A binder for this anti-sigma factor antagonist from Micromonosporaceae faced a problem of mixed chemistry. The site, built of helices and loops, set greasy side chains among small hydroxyl groups and charges. Covering nonpolar surface is generally favorable, but taking water from a polar group is costly unless a new partner replaces it.

The target sequence was: MRATITEHRPDVAVLHLRGELDADTSNELRVVLAELLERPVPRIVVDLTELKFCDSIGLSTFIISKEVIVARGGWLSFASADPFLTKLLRTVGLSRYFAIFPEVDDAIAAGQL

The starting design, a 63-residue minibinder with two helices joined by a loop, was: SLEETLEFIAELKDNIRSYSRENPELNPDTVRDILDLFDELERDVRRALRRLEAREGGDDDDD

The two are predicted to dock like this:
Amino acid sequence: MRATITEHRPDVAVLHLRGELDADTSNELRVVLAELLERPVPRIVVDLTELKFCDSIGLSTFIISKEVIVARGGWLSFASADPFLTKLLRTVGLSRYFAIFPEVDDAIAAGQL
Amino acid sequence: SLEETLEFIAELKDNIRSYSRENPELNPDTVRDILDLFDELERDVRRALRRLEAREGGDDDDD
């Protein structure tokens, strides 16, 4: 799994994930998210365009991070989720918990409102 | 299936508990709020499962 961060105005970080997120790679995600959580009010779009797989450990990492982010007045949303991840979130009822957008630009625009 | 959904939620709860043990600096209220969310989700899924079972037991396939 590979993670890169791009900055977008105003004060939005886009976290680009590539590959597979599972028990073997979840620590890499935790490290990157911990860096973003040093921000006073984290605003994060997780770009899933190139993420091929996410298991329950990966999803749990996002849930915990979102709760920490929201406690600081920030937000975390997903963009470009593939059909499998979108279906998984809807099936477990988490689609109401995570905002999911078709494109990164949609997620950024929604956060500006 | 709804039963598989309940099993997945149970996995998420176990993962959250493990994460909390590995990160003792996390606010315990945050961990409790997350687990409460999953308890709500489980309740919603069980309600949906009861509705599905009632429809299978009742013949309301119509128009």
């Amino acid at each position: 799994m590979r993670a890169t961060i791009t900055e977008h105005r105003p004060d939005v970080a886009v976290l680009h994930l590539r590959g597979e997120l599972d028990a073997d790679t979840s620590n890499e995600l935790r490290v990157v998210l911990a860096e973003l959580l040093e921000r006073p009010v984290p605003r994060i779009v997780v770009d899933l365009t190139e993420l091929k797989f996410c298991d329950s450990i990966g999803l749990s990492t996002f849930i915990i991070s979102k709760e920490v982010i929201v406690a600081r007045g920030g937000w975390l949303s997903f963009a470009s989720a593939d059909p499998f991840l979108t279906k998984l979130l809807r099936t477990v009822g988490l689609s109401r918990y995570f905002a999911i957008f078709p494109e990164v630009d949609d997620a950024i625009a929604a956060g500006q409102l | 299936s709804l039963e598989e959904t309940l099993e997945f939620i149970a996995e998420l709860k176990d993962n959250i508990r493990s994460y909390s043990r590995e990160n003792p600096e996390l606010n315990p209220d945050t961990v409790r709020d997350i687990l409460d969310l999953f308890d709500e989700l489980e309740r919603d899924v069980r309600r949906a499962l009861r509705r599905l079972e009632a429809r299978e037991g009742g013949d309301d396939d119509d128009d």

Every structure and change in binding here was a model's prediction, not an observation. A script chose the swaps, all in the binder, and each mutant was built on and compared with the best design so far, the current lead.

## Mutant 1

I16V+E22A+T30K trimmed two side chains in the first helix and added a positive charge to the second. The starting design had no reliable placement on the target, so the old residues had no known partners. Predicted binding was weaker. The mutant could not be placed either, leaving no contacts to explain the loss.

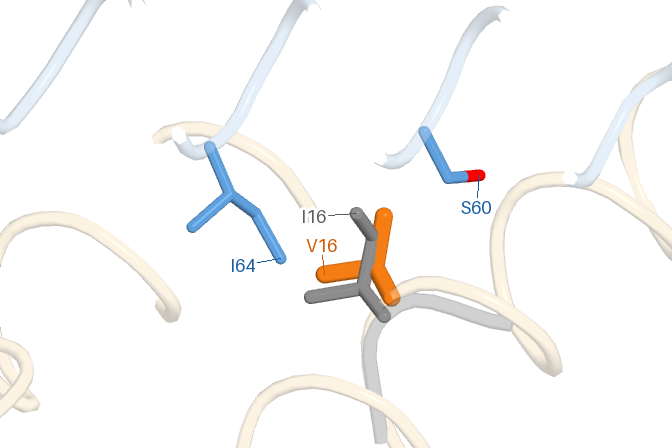
Binder swap I16V near target S60 and I64, with the old side chain gray, the new one orange and target residues blue. The close-ups each come from a single predicted structure, whose polar contacts are dashed; the text goes by what most predictions agree on, which may be fewer bonds.

## Mutant 2

L12V+Y19L+N23E shrank two residues in the first helix and made a loop residue acidic, all without established partners. The combination was predicted to be neutral. The binder's position remained uncertain, and the starting design stayed the current lead.

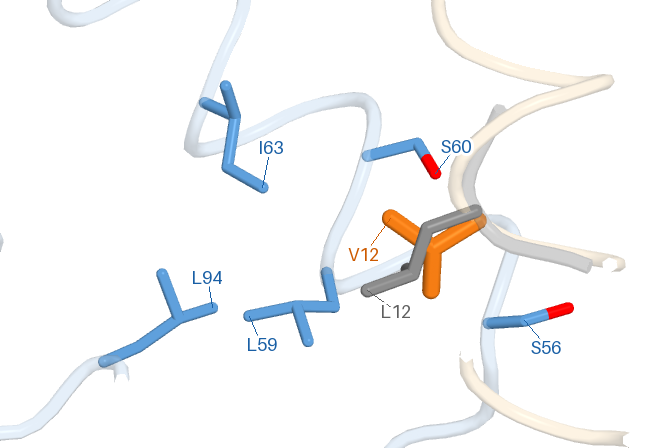
L12V with target S56, L59, S60, I63 and L94.

## Mutant 3

T30K+V45T+R51A moved a positive charge along the second helix and replaced a valine with similarly shaped but polar threonine. The old contacts were again unknown. Predicted binding hardly changed, and no dependable interface emerged.

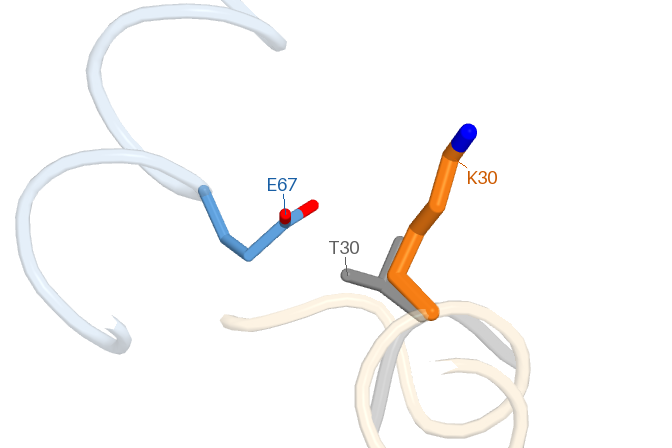
T30K with target E67.

## Mutant 4

E11F+L12H+I34R exchanged an acid for an aromatic ring and made two greasy residues polar, at positions with no assigned contacts. The set was predicted to be deleterious. Losing nonpolar side chains may have disturbed packing between the binder's helices, but there was no credible complex in which to check.

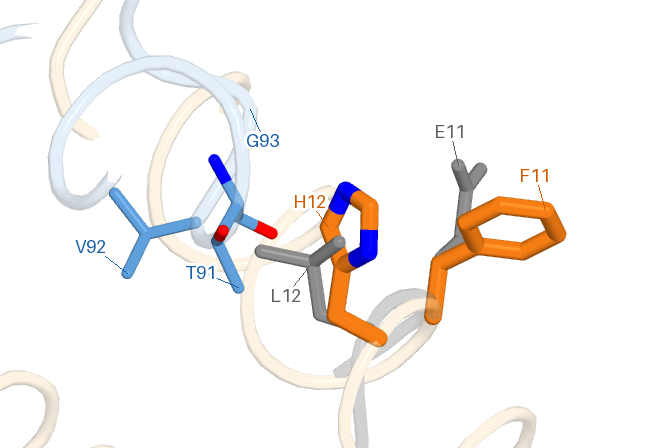
L12H and E11F with target T91, V92 and G93.

## Mutant 5

Y19F removed just a hydroxyl from a first-helix residue whose partners were unknown. Predicted binding weakened. This time a single swap was responsible, though the binding mode was too uncertain to say what the hydroxyl had contributed.

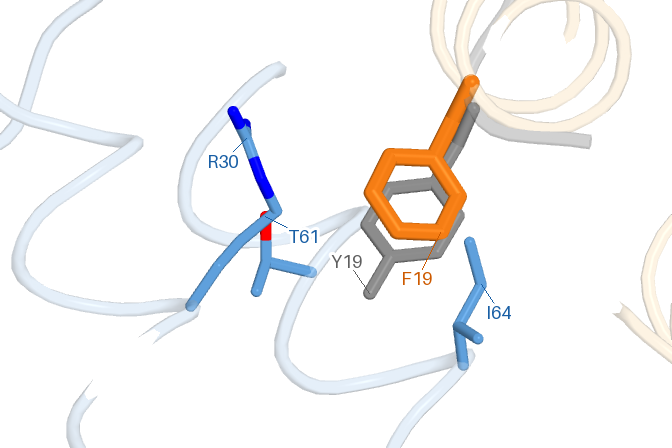
Y19F with target R30, T61 and I64.

## Mutant 6

F8T replaced a large ring in the first helix, also without known partners, with a small polar side chain. It was predicted to be deleterious. Threonine offers less nonpolar surface and suits helices less well, but with the binder still unplaced, either explanation was a guess.

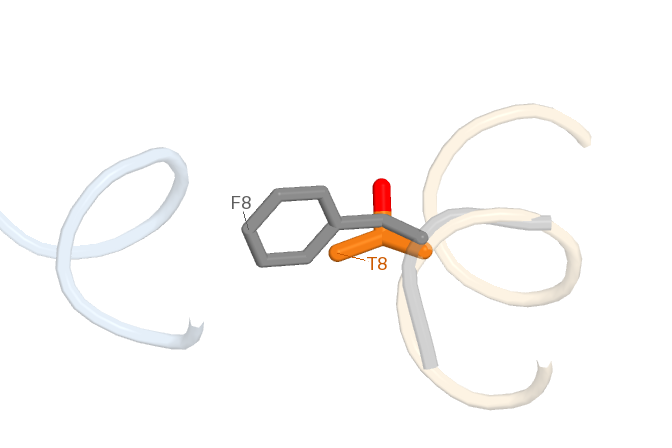
Close-up of F8T, with no target residue near enough to draw.

## Mutant 7

E22V+L26K+L41M touched the first helix, the loop and the second helix, where no contacts had been established. The model predicted weaker binding. It again found no convincing arrangement of the two proteins, so the cause stayed open.

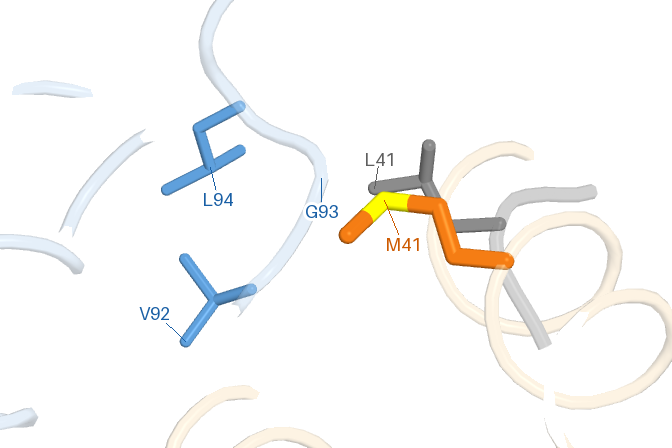
L41M with target V92, G93 and L94.

## Mutant 8

T5N+F8M+I34W put an amide and a flexible methionine into the first helix and a bulky ring into the second. None of the old residues had a defined partner. Together the swaps were predicted to be deleterious, and no trustworthy contacts appeared to explain why.

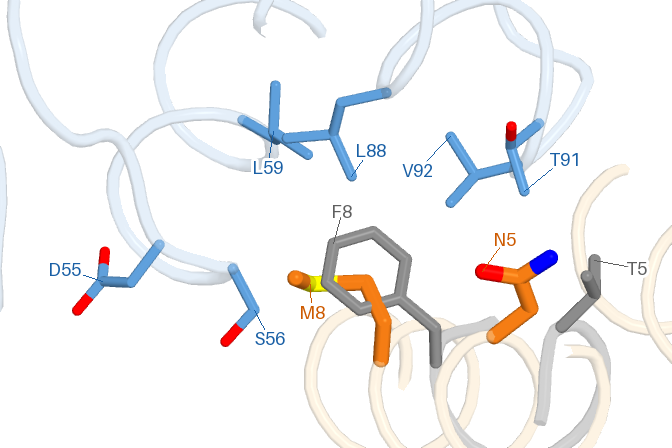
F8M and T5N with target D55, S56, L59, L88, T91 and V92.

## Mutant 9

E11S+I16V+L37M shortened two side chains in the first helix and unbranched one in the second, still with no known contacts to lose. Predicted binding was stronger, and all three swaps were carried forward in a new current lead.

The binder now had a credible position. Its S11 grazed target S56, V16 rested on target I64, and M37 lay against target L94 and Y97. Both helices thus met nonpolar surface, which plausibly anchored them. No swap could take sole credit, and I16V had also been part of the unfavorable first mutant.

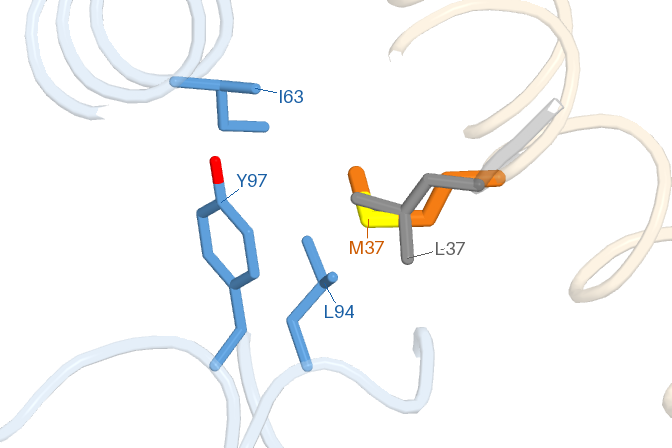
L37M with target I63, L94 and Y97.

## Mutant 10

F8M+Y19M+L26V changed three interface residues. In the first helix, F8 had touched target D55, S56, L59, L88 and V92, and Y19 target R30 and I64. The loop's L26 had also leaned on I64. Predicted binding was far stronger, and this mutant became the current lead.

M8 kept target D55, S56 and V92, M19 covered target S60, T61 and I64, and V26 met target E67. Elsewhere, binder L12 gained target V92, V16 gained I63, and N23 gained I64. Binder T5 left target V92, while N15 lost target I57 and a hydrogen bond to the S56 backbone.

Replacing rigid rings with flexible chains may have let the helix settle better, despite those losses. The gain belonged to the set, since F8M had fared poorly in different company in mutant 8.

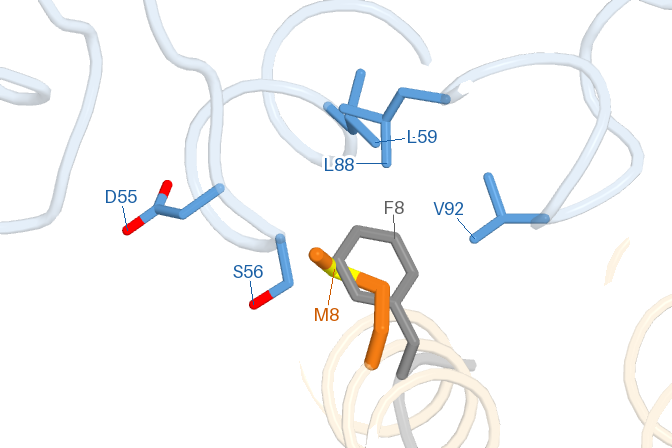
F8M with target D55, S56, L59, L88 and V92.

## Mutant 11

L12F+N15P+E25Q altered first-helix L12, which sat against target S56, L59 and V92, and N15, which touched target S60. It also neutralized the loop's E25, which formed a salt bridge with target R72. The combination was predicted to be strongly deleterious.

The binder lost its defined position. Proline disrupts helical hydrogen bonding, phenylalanine may have crowded the leucine's space, and glutamine could not preserve the charge pair. Any of these might have contributed.

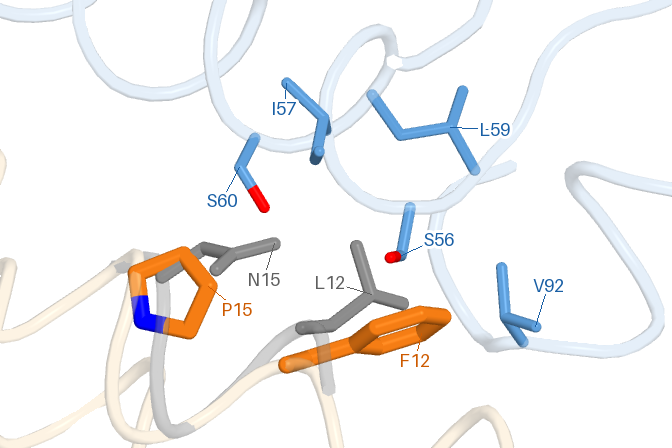
L12F and N15P with target S56, I57, L59, S60 and V92.

## Mutant 12

M8K+S11Q+L12I all fell in the first helix. M8 had contacted target D55, S56 and V92, S11 had brushed S56, and L12 had met S56, L59 and V92. Predicted binding became much weaker.

No reliable interface survived. Although target D55 offered a nearby negative charge, lysine may have been poorly tolerated beside V92. The longer glutamine and isoleucine's branch near the backbone were also suspects.

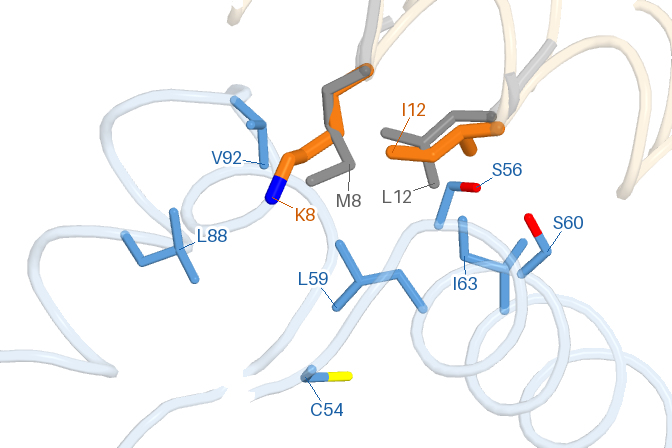
L12I and M8K with target S56, L59, S60, I63, L88 and V92.

## Mutant 13

N15Q lengthened the first-helix amide that rested on target S60 by one methylene. The swap was predicted to be severely deleterious, and the model could no longer place the binder with confidence. Because the functional group was unchanged, size was the likely problem: the helices may have approached too closely here for a longer side chain.

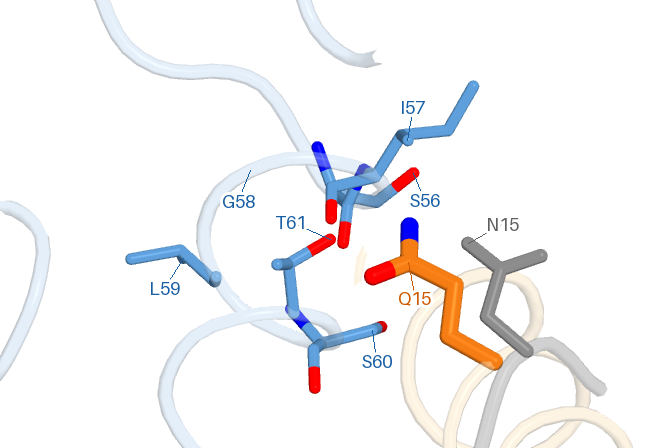
N15Q with target S56, I57, G58, L59, S60 and T61.

## Mutant 14

D33E also added a methylene, at a second-helix position with no lasting target contact. It was predicted to be neutral and was not kept. E33 likewise stayed clear of the target, which probably explained the tolerance. Binder N15 gained a hydrogen bond to target S60, without evident benefit.

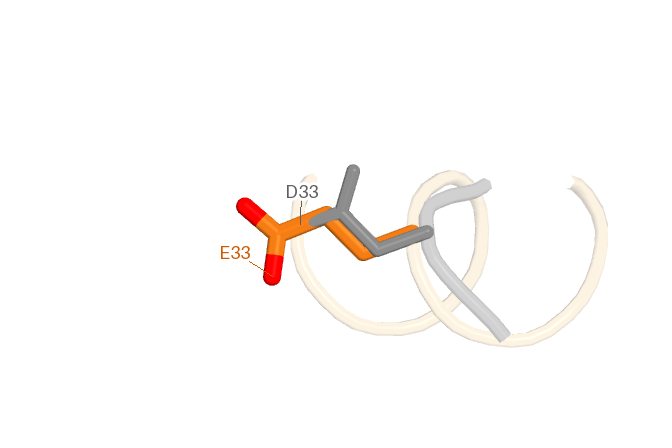
Close-up of D33E, with no target residue near enough to draw.

## Mutant 15

I9L moved the branch point of a first-helix side chain that only just reached target V92. The swap was predicted to be beneficial, and it joined the current lead.

L9 now packed properly against V92. With size and greasiness essentially unchanged, better shape matching was the likely reason, perhaps helped by leucine's greater preference for helices.

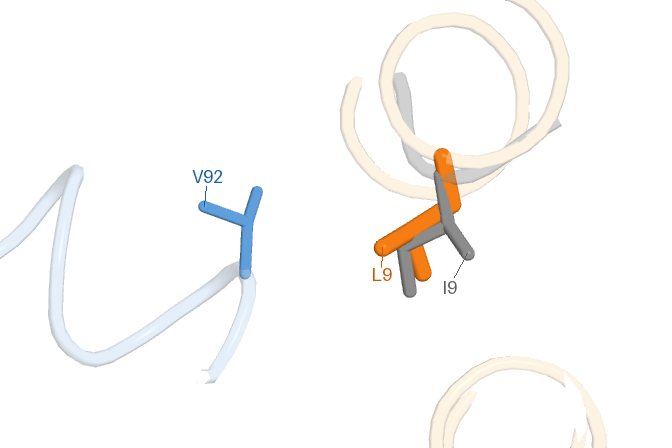
I9L with target V92.

## Mutant 16

L41V+R47A+D59P shortened the second-helix leucine lying on target V92. It also removed charges from binder R47, in that helix, and D59, in the tail, neither a steady partner of the target. Predicted binding stayed about level, so the current lead stood.

V41 still reached V92, A47 and P59 remained unengaged, and binder F38 gained target I63. The packing had apparently adjusted at little cost.

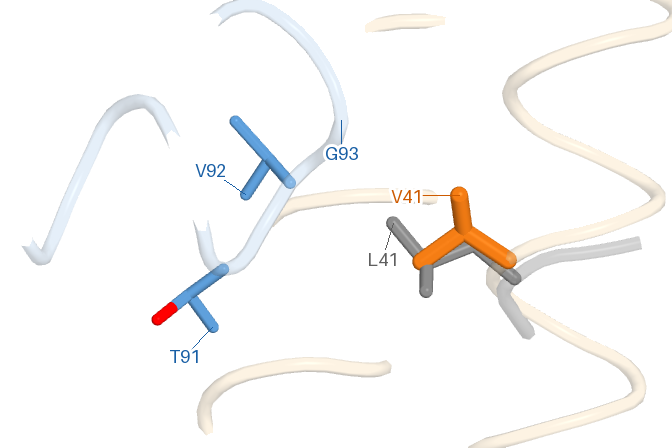
L41V with target T91, V92 and G93.

## Mutant 17

M8Q+V16H+M37Q made three nonpolar residues polar. In the first helix, M8 had touched target S56 and V92, and V16 target I63. In the second, M37 had covered target G93. Predicted binding fell sharply.

The complex was no longer well defined. Polar groups probably paid a price for shedding water against this largely nonpolar surface, though their individual shares could not be separated.

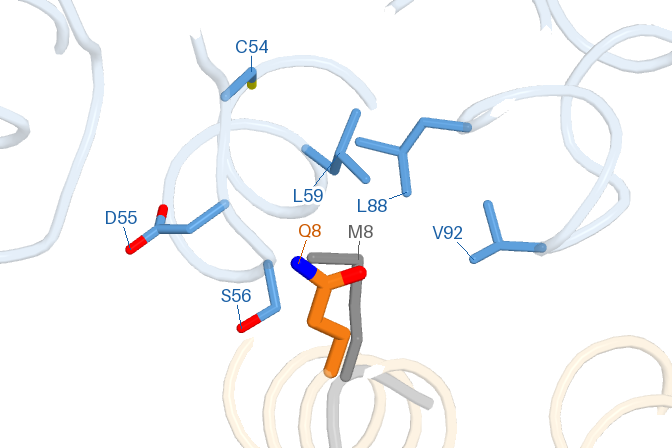
M8Q with target C54, D55, S56, L59, L88 and V92.

## Mutant 18

L41V, alone this time, shortened the second-helix residue touching target V92. It was predicted to be neutral and was not adopted. V41 held that contact and binder F38 again picked up target I63, suggesting that valine and leucine served about equally well here.

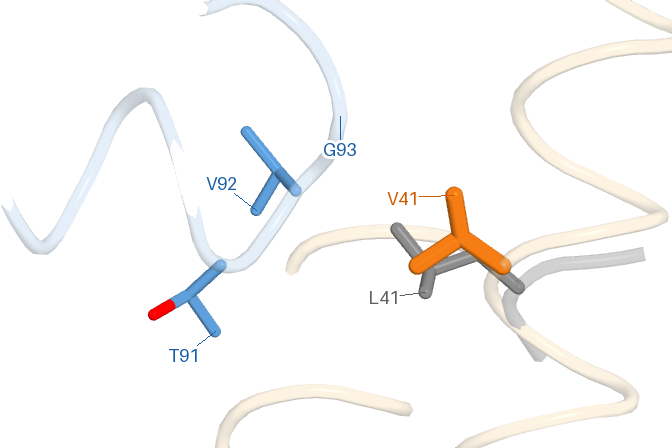
L41V with target T91, V92 and G93.

## Mutant 19

M19R+N23L+L41F replaced first-helix M19, which lay on target S60 and I64, loop N23, on target I64 and V68, and second-helix L41, on target V92. Far weaker binding was predicted.

The binder again lacked a dependable position. Arginine may have brought a charge against I64, phenylalanine may have been too bulky, and leucine may have unsettled the loop. None was tested alone.

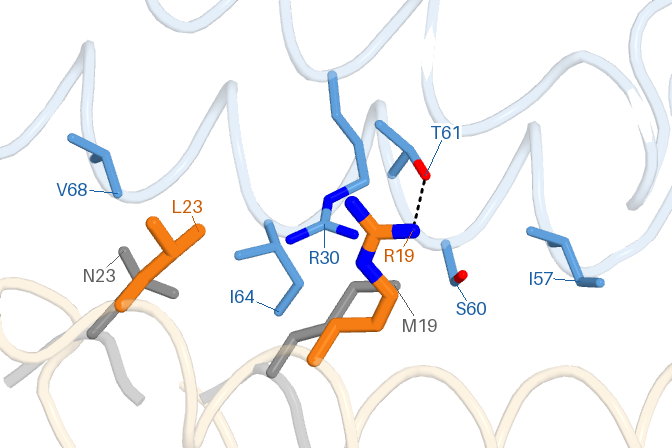
M19R and N23L with target R30, I57, S60, T61, I64 and V68.

## What the predictions favored

The best design overall was mutant 15, carrying F8M+I9L+E11S+I16V+Y19M+L26V+L37M. It had a confidently modelled interface and far stronger predicted binding than the start.

Its sequence was: SLEETLEMLASLKDNVRSMSRENPEVNPDTVRDILDMFDELERDVRRALRRLEAREGGDDDDD

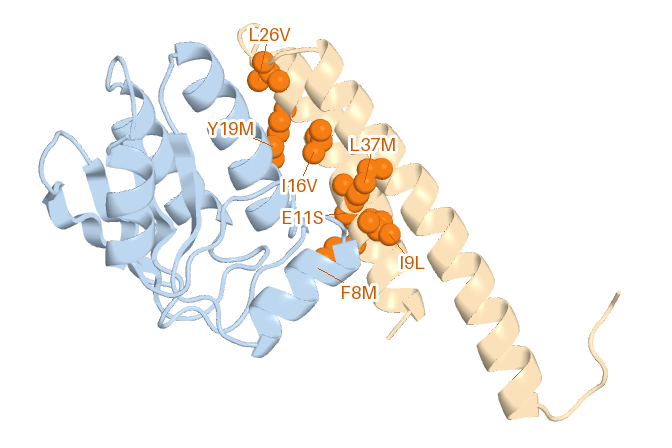
The final complex, with the target pale blue, the binder pale orange and side chains that differ from the start as orange spheres.

The predictions favored well-fitted aliphatic side chains. Binder M8, L9, L12 and L41 surrounded target V92, with L12 also reaching L59. Leucine beat isoleucine at position 9, while position 41 accepted valine too. Binder V16 and M19 covered target I63 and I64, and binder I34, M37 and F38 met target Y97, G93 and L94, respectively.

Polar residues had specific places. Binder N15 supplied a short amide against target S60. In the loop, binder N23 and V26 lay along target V68, and E25 offered an acid to target R72, although that salt bridge was never tested alone.

The clearest thing to avoid was extra length at binder position 15. Combined swaps also argued, less directly, against polar or charged groups at 8, 16, 19 and 37, aromatic bulk at 12 and 41, and proline within the first helix. Changes away from the interface offered the current lead no predicted gain.